# Side-chain variation in a nanobody against a DUF4160 protein

The target is a DUF4160 domain-containing protein from the Terrabacteria group: MPQIFRMGEYWIYFWTNENKPIEPIHVHIAKGKPSENATKVWITSAGNCLLCNNNSRIPSHTLRNIMRMVEARSGDIIQKWFTYFGEISYYC

The starting nanobody is: QLQLVESGGGLVQAGGSMRLSCAASRNIRNDNLGWHRQAPGKQRELVAIIVDGTPDYADSVKGRFTISRDNTKNTVYLQMNSLKVEDTAVYYCAALDLKYLRFYWGQGTQVTVSS

Predicted complex (target, then binder):
Amino acid sequence: MPQIFRMGEYWIYFWTNENKPIEPIHVHIAKGKPSENATKVWITSAGNCLLCNNNSRIPSHTLRNIMRMVEARSGDIIQKWFTYFGEISYYC
Amino acid sequence: QLQLVESGGGLVQAGGSMRLSCAASRNIRNDNLGWHRQAPGKQRELVAIIVDGTPDYADSVKGRFTISRDNTKNTVYLQMNSLKVEDTAVYYCAALDLKYLRFYWGQGTQVTVSS
């Protein structure tokens, strides 16, 4: 499971050992350790974020800041995803 | 934007060798590149990638397959040696365009390994 970066107590990551088919590129956001109820955001083909769900109930201001950081790092995230899956699709 | 066309597939006996080619419609020197395969009734699986000029391989093909590229010909290759019946699949070329962050598939080429 690659951890991409931290923002305070929040970890941004994706899972690499899930069953196929491979989903559109996304990251999870969790406070502390990774969990099944992590917040999920899609990375768009334009390098932006789209919120899938906020299941971990990250406060709105904090979530907006994290999503801006994910967008700034979208190129690095896309490259890292390719190293694990060798393919990418985008939700939008 | 980017078109990928595979060739070189066909019928080969187990233990044989075959080289697949993937012609790109533009130079690919700055792209991340890969080969995937899909056997009948199975999900598509990663075979090989090149990222920043460094190749890597699925465990099932390590030591037998080699990915490479020729930037002067805008072509990606997959050299397949010591072929096994379980290597039978449609093989797909893939590229990640790092300028536009877009991913492209080829149309596929059939490889059939007979015992």

Residues are numbered sequentially along each chain, not by an antibody scheme. All structures and binding outcomes here are computed predictions, not measurements.

The target site comprises a helix bearing Ile78, Gln79, Phe82 and Thr83, the following loop from Gly86 to Tyr90, and a segment around Ser45. Initially, the nanobody surrounds target Phe82 with Asn32 from CDR1, Ile49 and Val51 from CDR2, and Leu96 and Phe103 from CDR3. In its framework, His36 hydrogen-bonds to the backbone of target Gly86, and Arg44 forms a salt bridge with target Glu87. Each round alters the nanobody, starting from the best design so far.

## 1. Tyr100Asn

The CDR3 swap Tyr100Asn is predicted to stabilize the complex and is carried forward. Both side chains only graze target Ser45, so the contacts do not explain the gain.

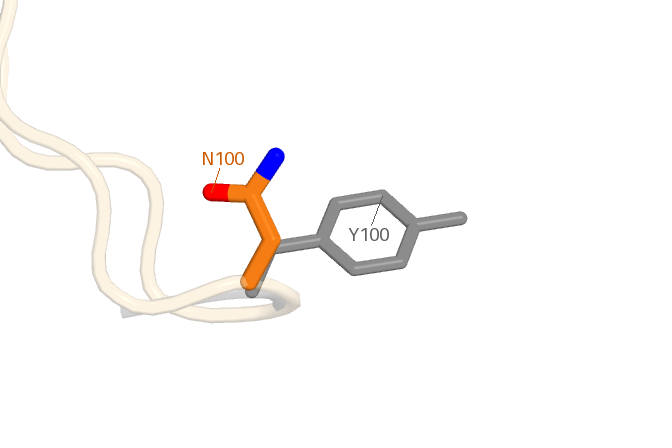
Tyr100Asn, with the old side chain gray and the new orange; target residues, otherwise blue, are too distant to appear. Only one of the repeated predictions is pictured each time, with dashes for its possible hydrogen bonds; the text counts only contacts that most of the models share.

## 2. Phe103Met

With Phe103Met in CDR3, the nanobody is predicted to bind more tightly, and the swap is kept. Methionine retains target Phe82 and Glu87 and exchanges Gly86 for Ile88, perhaps helped by its flexibility. Elsewhere, binder Asn32 gains a hydrogen bond to target Gln79, while binder Leu96 loses target Ile78 and Ile88.

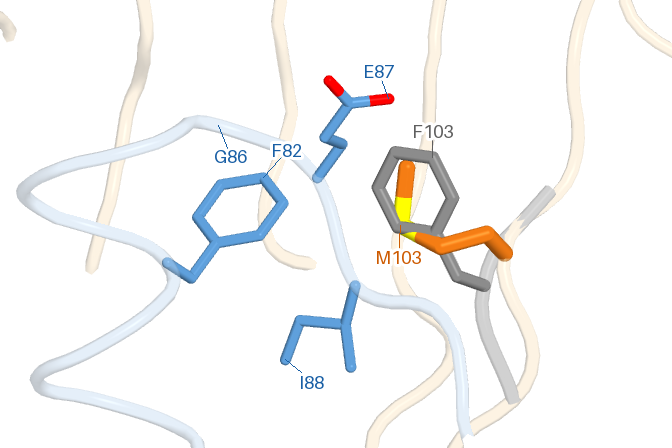
Phe103Met beside target Phe82, Gly86, Glu87 and Ile88.

## 3. Asn32Ile

Asn32Ile in CDR1 is predicted to be severely damaging. Asparagine hydrogen-bonds to target Gln79 and rests against Phe82, whereas the variant cannot be placed reliably. Isoleucine branches close to the backbone, a shape that may fit poorly here.

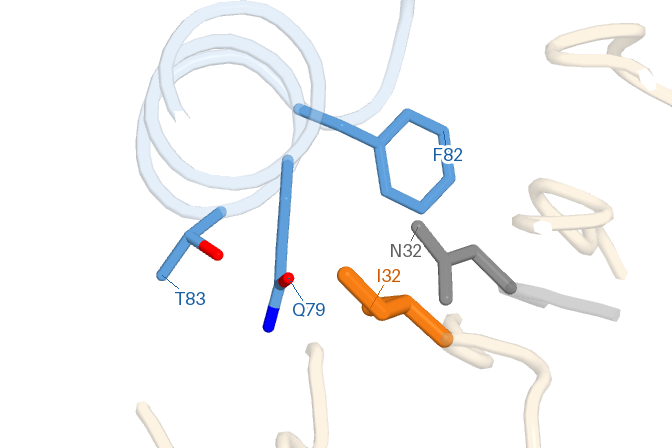
Asn32Ile with target Gln79, Phe82 and Thr83.

## 4. Ile49Met

In CDR2, Ile49Met is predicted to destabilize the complex. Methionine still meets target Phe82 and Thr83, but binder Leu98 loses target Gln79. The more compact isoleucine may seat the helix better.

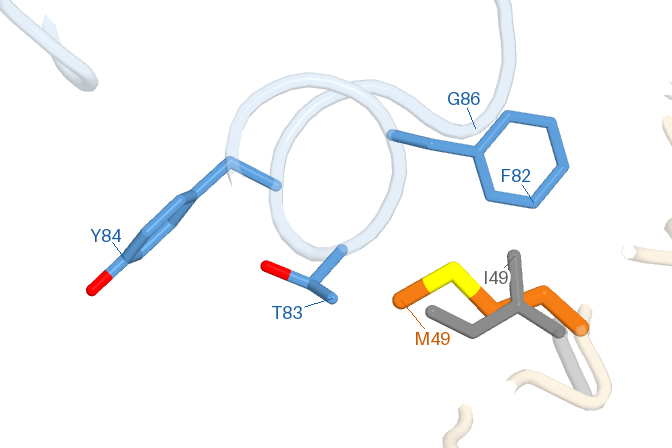
Ile49Met near target Phe82, Thr83, Tyr84 and Gly86.

## 5. Val51His

The CDR2 variant Val51His is predicted to bind more weakly. Histidine keeps target Thr83 but loses Phe82, suggesting that a small nonpolar group suits this ring better. Binder Asn32 also loses its bond to target Gln79, although binder Leu96 regains target Ile88.

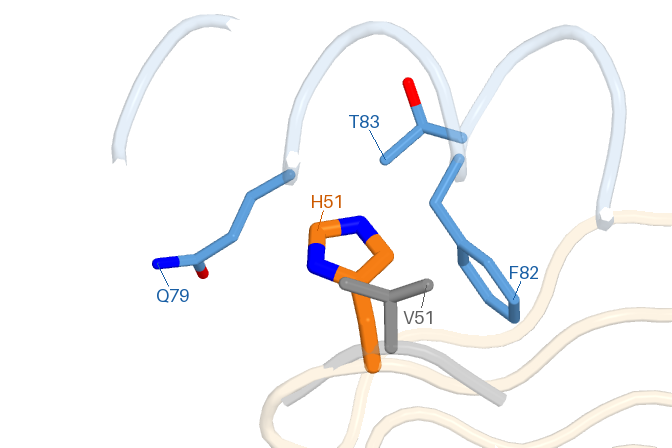
Val51His with target Gln79, Phe82 and Thr83.

## 6. Leu96Trp

Leu96Trp in CDR3 is predicted to destabilize the complex greatly. Leucine lies against target Phe82, and no dependable arrangement emerges with tryptophan, whose double ring may be too bulky.

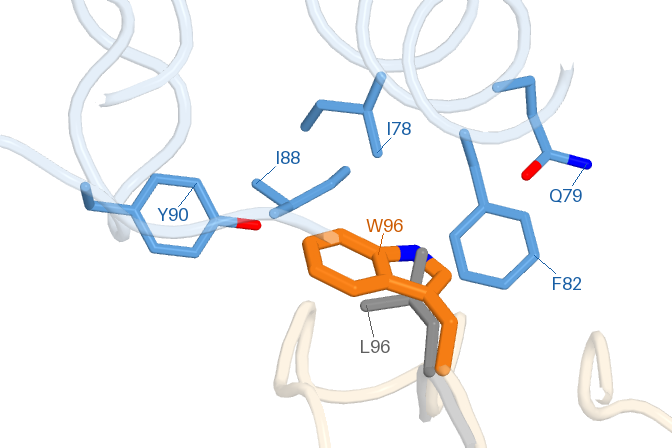
Leu96Trp overlaid on the earlier pose, near target Ile78, Phe82 and Ile88.

## 7. Asn32Pro and Ile49Lys

Together, Asn32Pro and Ile49Lys are predicted to be highly damaging. Proline keeps target Phe82 but loses the hydrogen bond to Gln79. Lysine gives up Phe82 and bonds to the backbone of target Thr83, while binder Leu96 gains target Ile78. Either a constrained CDR1 backbone or a charge beside the hydrophobic patch could be responsible.

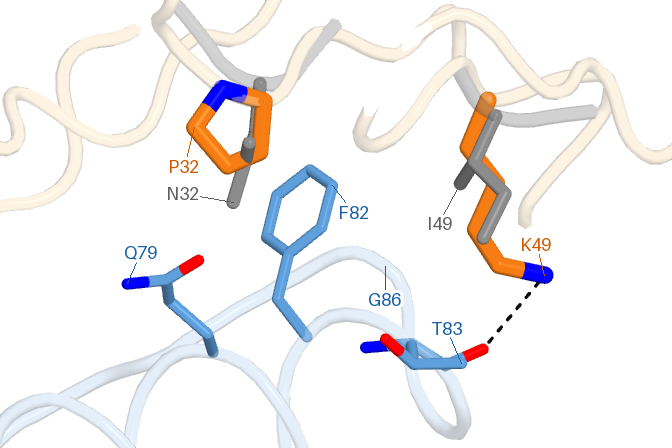
Asn32Pro and Ile49Lys with target Gln79, Phe82, Thr83 and Gly86.

## 8. Leu96Ala

With Leu96Ala, the nanobody is predicted to bind far more weakly. Its placement becomes uncertain, plausibly because alanine cannot fill leucine's space beside target Phe82. Taken with the tryptophan result, this suggests a narrow size preference.

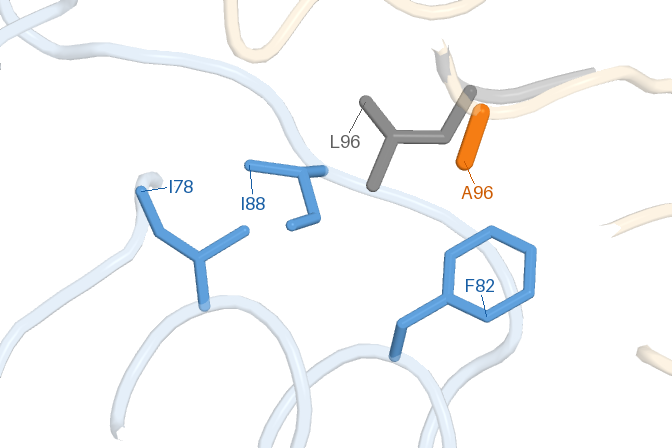
Leu96Ala overlaid on the earlier pose, with target Ile78, Phe82 and Ile88.

## 9. Leu98Ser

The CDR3 swap Leu98Ser is predicted to be damaging. Leucine leans on target Gln79, whereas serine makes no lasting contact. Binder Asn32 also loses its bond to Gln79, so leucine may help position that side chain.

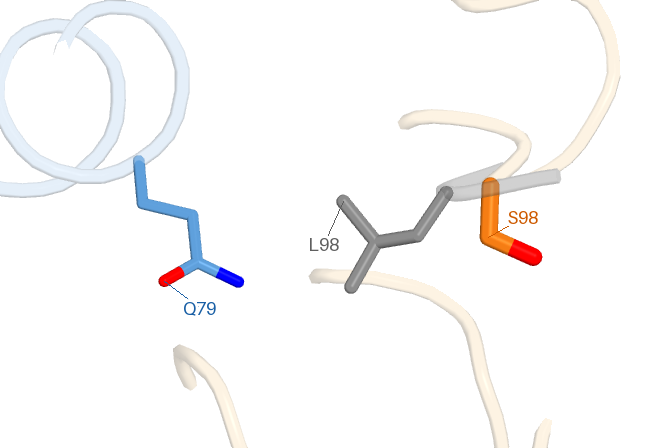
Leu98Ser and target Gln79.

## 10. Met103Val

Met103Val is predicted to destabilize the complex sharply. Methionine spans target Phe82, Glu87 and Ile88, but the variant finds no well-defined position. Valine is probably too short to cover this surface.

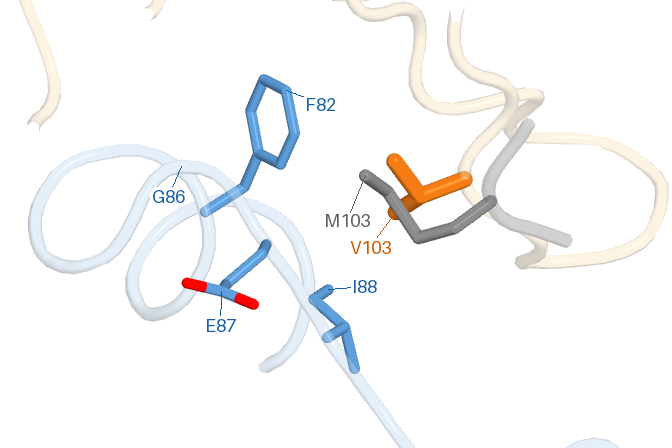
Met103Val beside target Phe82, Gly86, Glu87 and Ile88.

## 11. Ile50Met and Met103Val

Combining Ile50Met with Met103Val is predicted to be severely damaging. Binder Ile50, in CDR2, only brushes target Phe82, and the modelled complex is again uncertain. Valine alone suffices for a large loss, and Met50 does not rescue it.

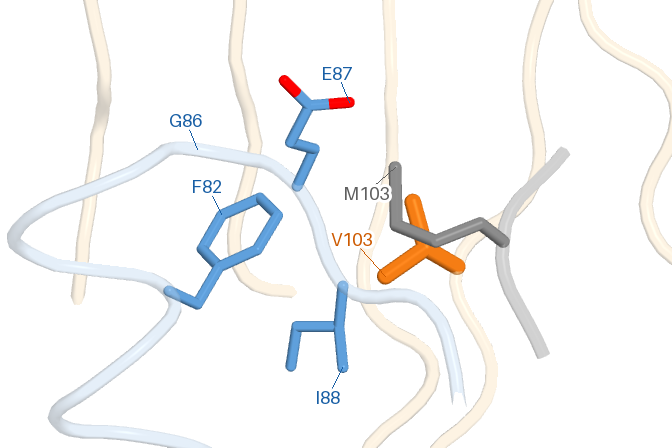
Met103Val in the double variant, with target Phe82, Gly86, Glu87 and Ile88.

## 12. Ile49Tyr

The Ile49Tyr variant is predicted to bind much more weakly. Isoleucine's contacts with target Phe82 and Thr83 give way to an unresolved interface, possibly because the rigid aromatic ring crowds the helix.

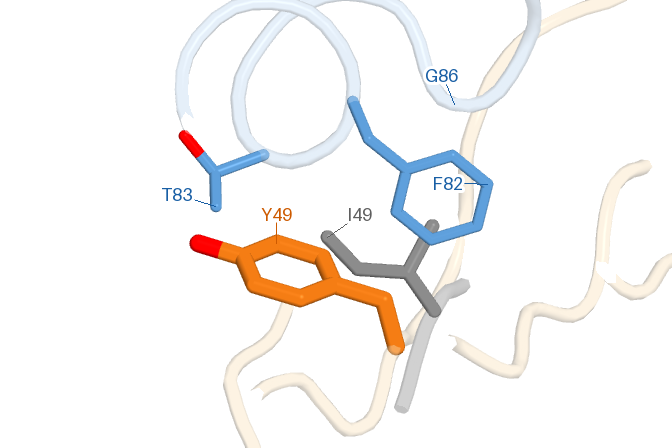
Ile49Tyr near target Phe82, Thr83 and Gly86.

## 13. Val51Glu

Val51Glu is predicted to destabilize the complex strongly. Glutamate keeps target Thr83 and forms a salt bridge with target Lys80, but leaves Phe82, and binder Asn32 loses its bond to target Gln79. The charge pair apparently cannot repay these losses, both also seen with histidine.

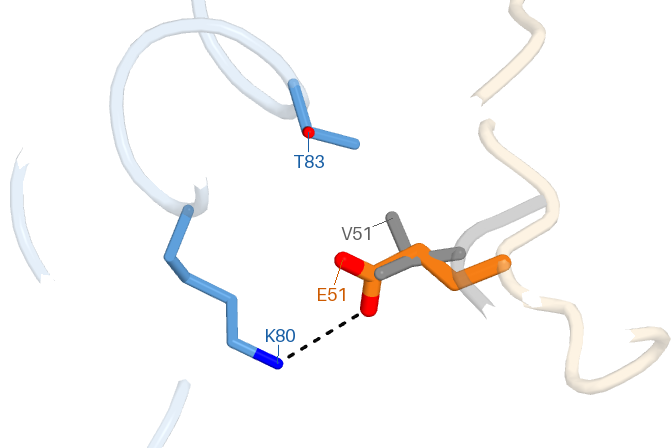
Val51Glu with target Lys80 and Thr83, the earlier binder overlaid on the new pose.

## 14. Leu101Arg

Leu101Arg in CDR3 is predicted to be advantageous, and joins Asn100 and Met103 in the best design so far. Arginine preserves the contact with target Ile78 and the backbone hydrogen bond to Tyr90. It also lies along target Ser45, Ala46, Gly47 and Tyr90, hydrogen-bonding to the backbone of the first two. Its hydrocarbon stem seems to stand in for leucine while its polar tip extends the interface.

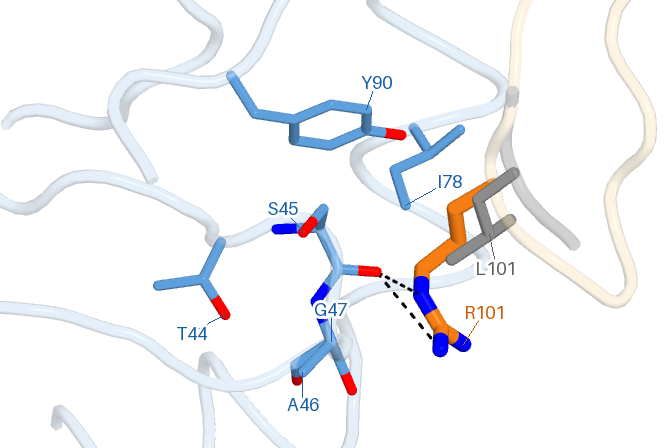
Leu101Arg among target Ser45, Ala46, Gly47, Ile78 and Tyr90.

## 15. Gly53Asp and Met103Phe

Gly53Asp and Met103Phe together are predicted to stabilize the complex, and both are kept. Neither residue at CDR2 position 53 holds a persistent target contact. The restored phenylalanine retains target Phe82 and Glu87 and trades Ile88 for Gly86. Binder Val51 gains contact with target Gln79 and Thr83, and binder Leu96 with target Ile78. Although round 2 favors methionine, the background has since changed, so neither swap can be credited alone.

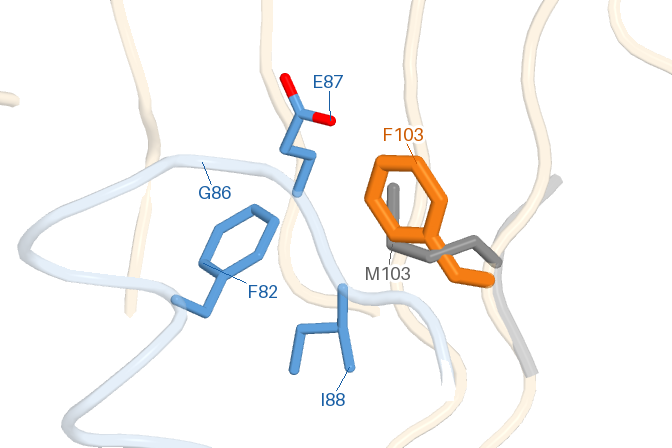
Met103Phe beside target Phe82, Gly86, Glu87 and Ile88.

## 16. Asn32Phe

Asn32Phe is predicted to be tolerated, leaving binding about unchanged, so asparagine stays. The ring rests against target Gln79 and Phe82, while binder Leu98 loses Gln79. Packing can apparently substitute for asparagine's hydrogen bond, which points to shape as isoleucine's problem.

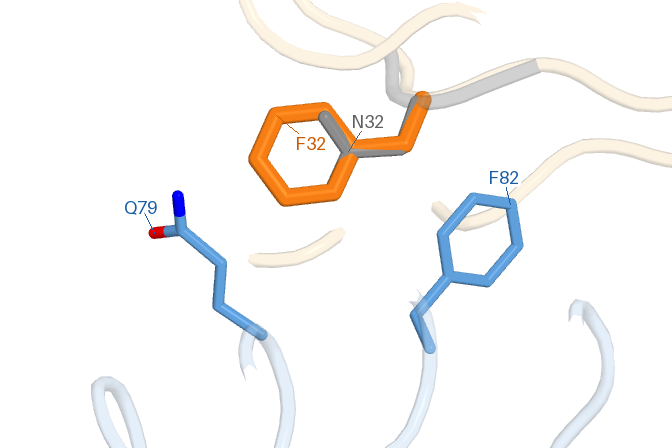
Asn32Phe with target Gln79 and Phe82.

## 17. Ile50Leu and Phe103Arg

With Ile50Leu and Phe103Arg, the nanobody is predicted to bind far more weakly. No reliable binding geometry emerges. Binder Ile50 only skims target Phe82, whereas binder Phe103 covers target Phe82, Gly86 and Glu87. Burying arginine's charge is therefore the likelier cause, though neither swap is tested alone.

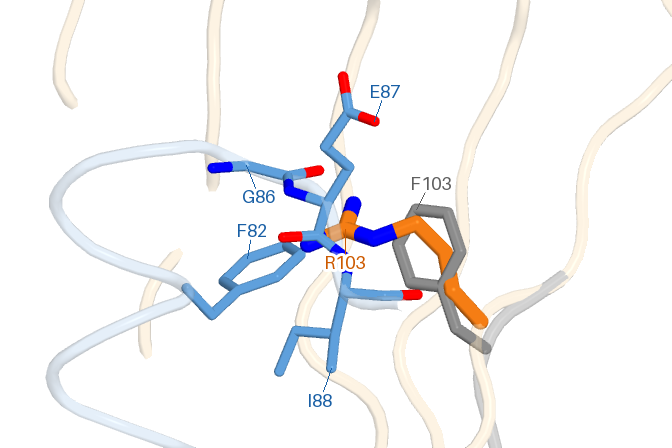
Phe103Arg overlaid on the earlier pose, with target Phe82, Gly86, Glu87 and Ile88.

## What the target wants from a binder

The best design overall comes from round 15 and is predicted to bind far more tightly than the start. It carries Gly53Asp, Tyr100Asn and Leu101Arg, with Phe103 restored.

Its sequence is: QLQLVESGGGLVQAGGSMRLSCAASRNIRNDNLGWHRQAPGKQRELVAIIVDDTPDYADSVKGRFTISRDNTKNTVYLQMNSLKVEDTAVYYCAALDLKNRRFYWGQGTQVTVSS

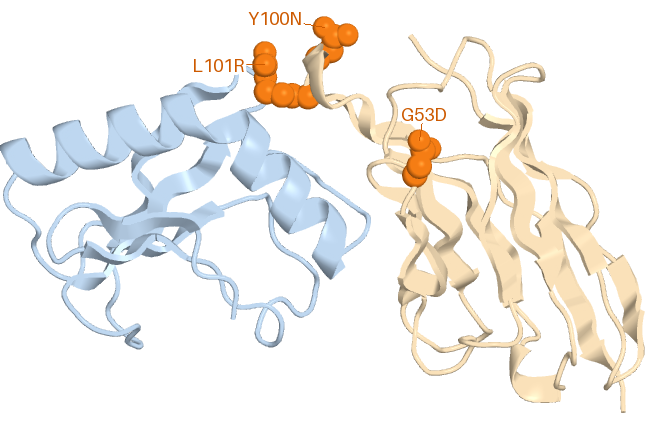
The final complex, with the target pale blue, the binder pale orange and side chains that differ from the start as orange spheres.

The predictions favor a closely fitted hydrophobic surround for target Phe82: binder Ile49, Val51 and Leu96, with phenylalanine or methionine at 103. Beside target Gln79, they favor leucine at binder position 98 and asparagine or phenylalanine at 32. Binder Arg101 reaches the target backbone around Ser45 while still covering Ile78. Framework His36, Arg44, Leu46 and Trp105 hold the target's Gly86–Glu87 segment, although no swap tests them.

The changes to avoid, on these predictions, are larger or charged side chains at binder positions 49 and 51, much larger or smaller ones at 96, isoleucine at 32, serine at 98, and valine or probably arginine at 103. New polar contacts appear useful when they add to the existing packing and leave target Phe82 covered.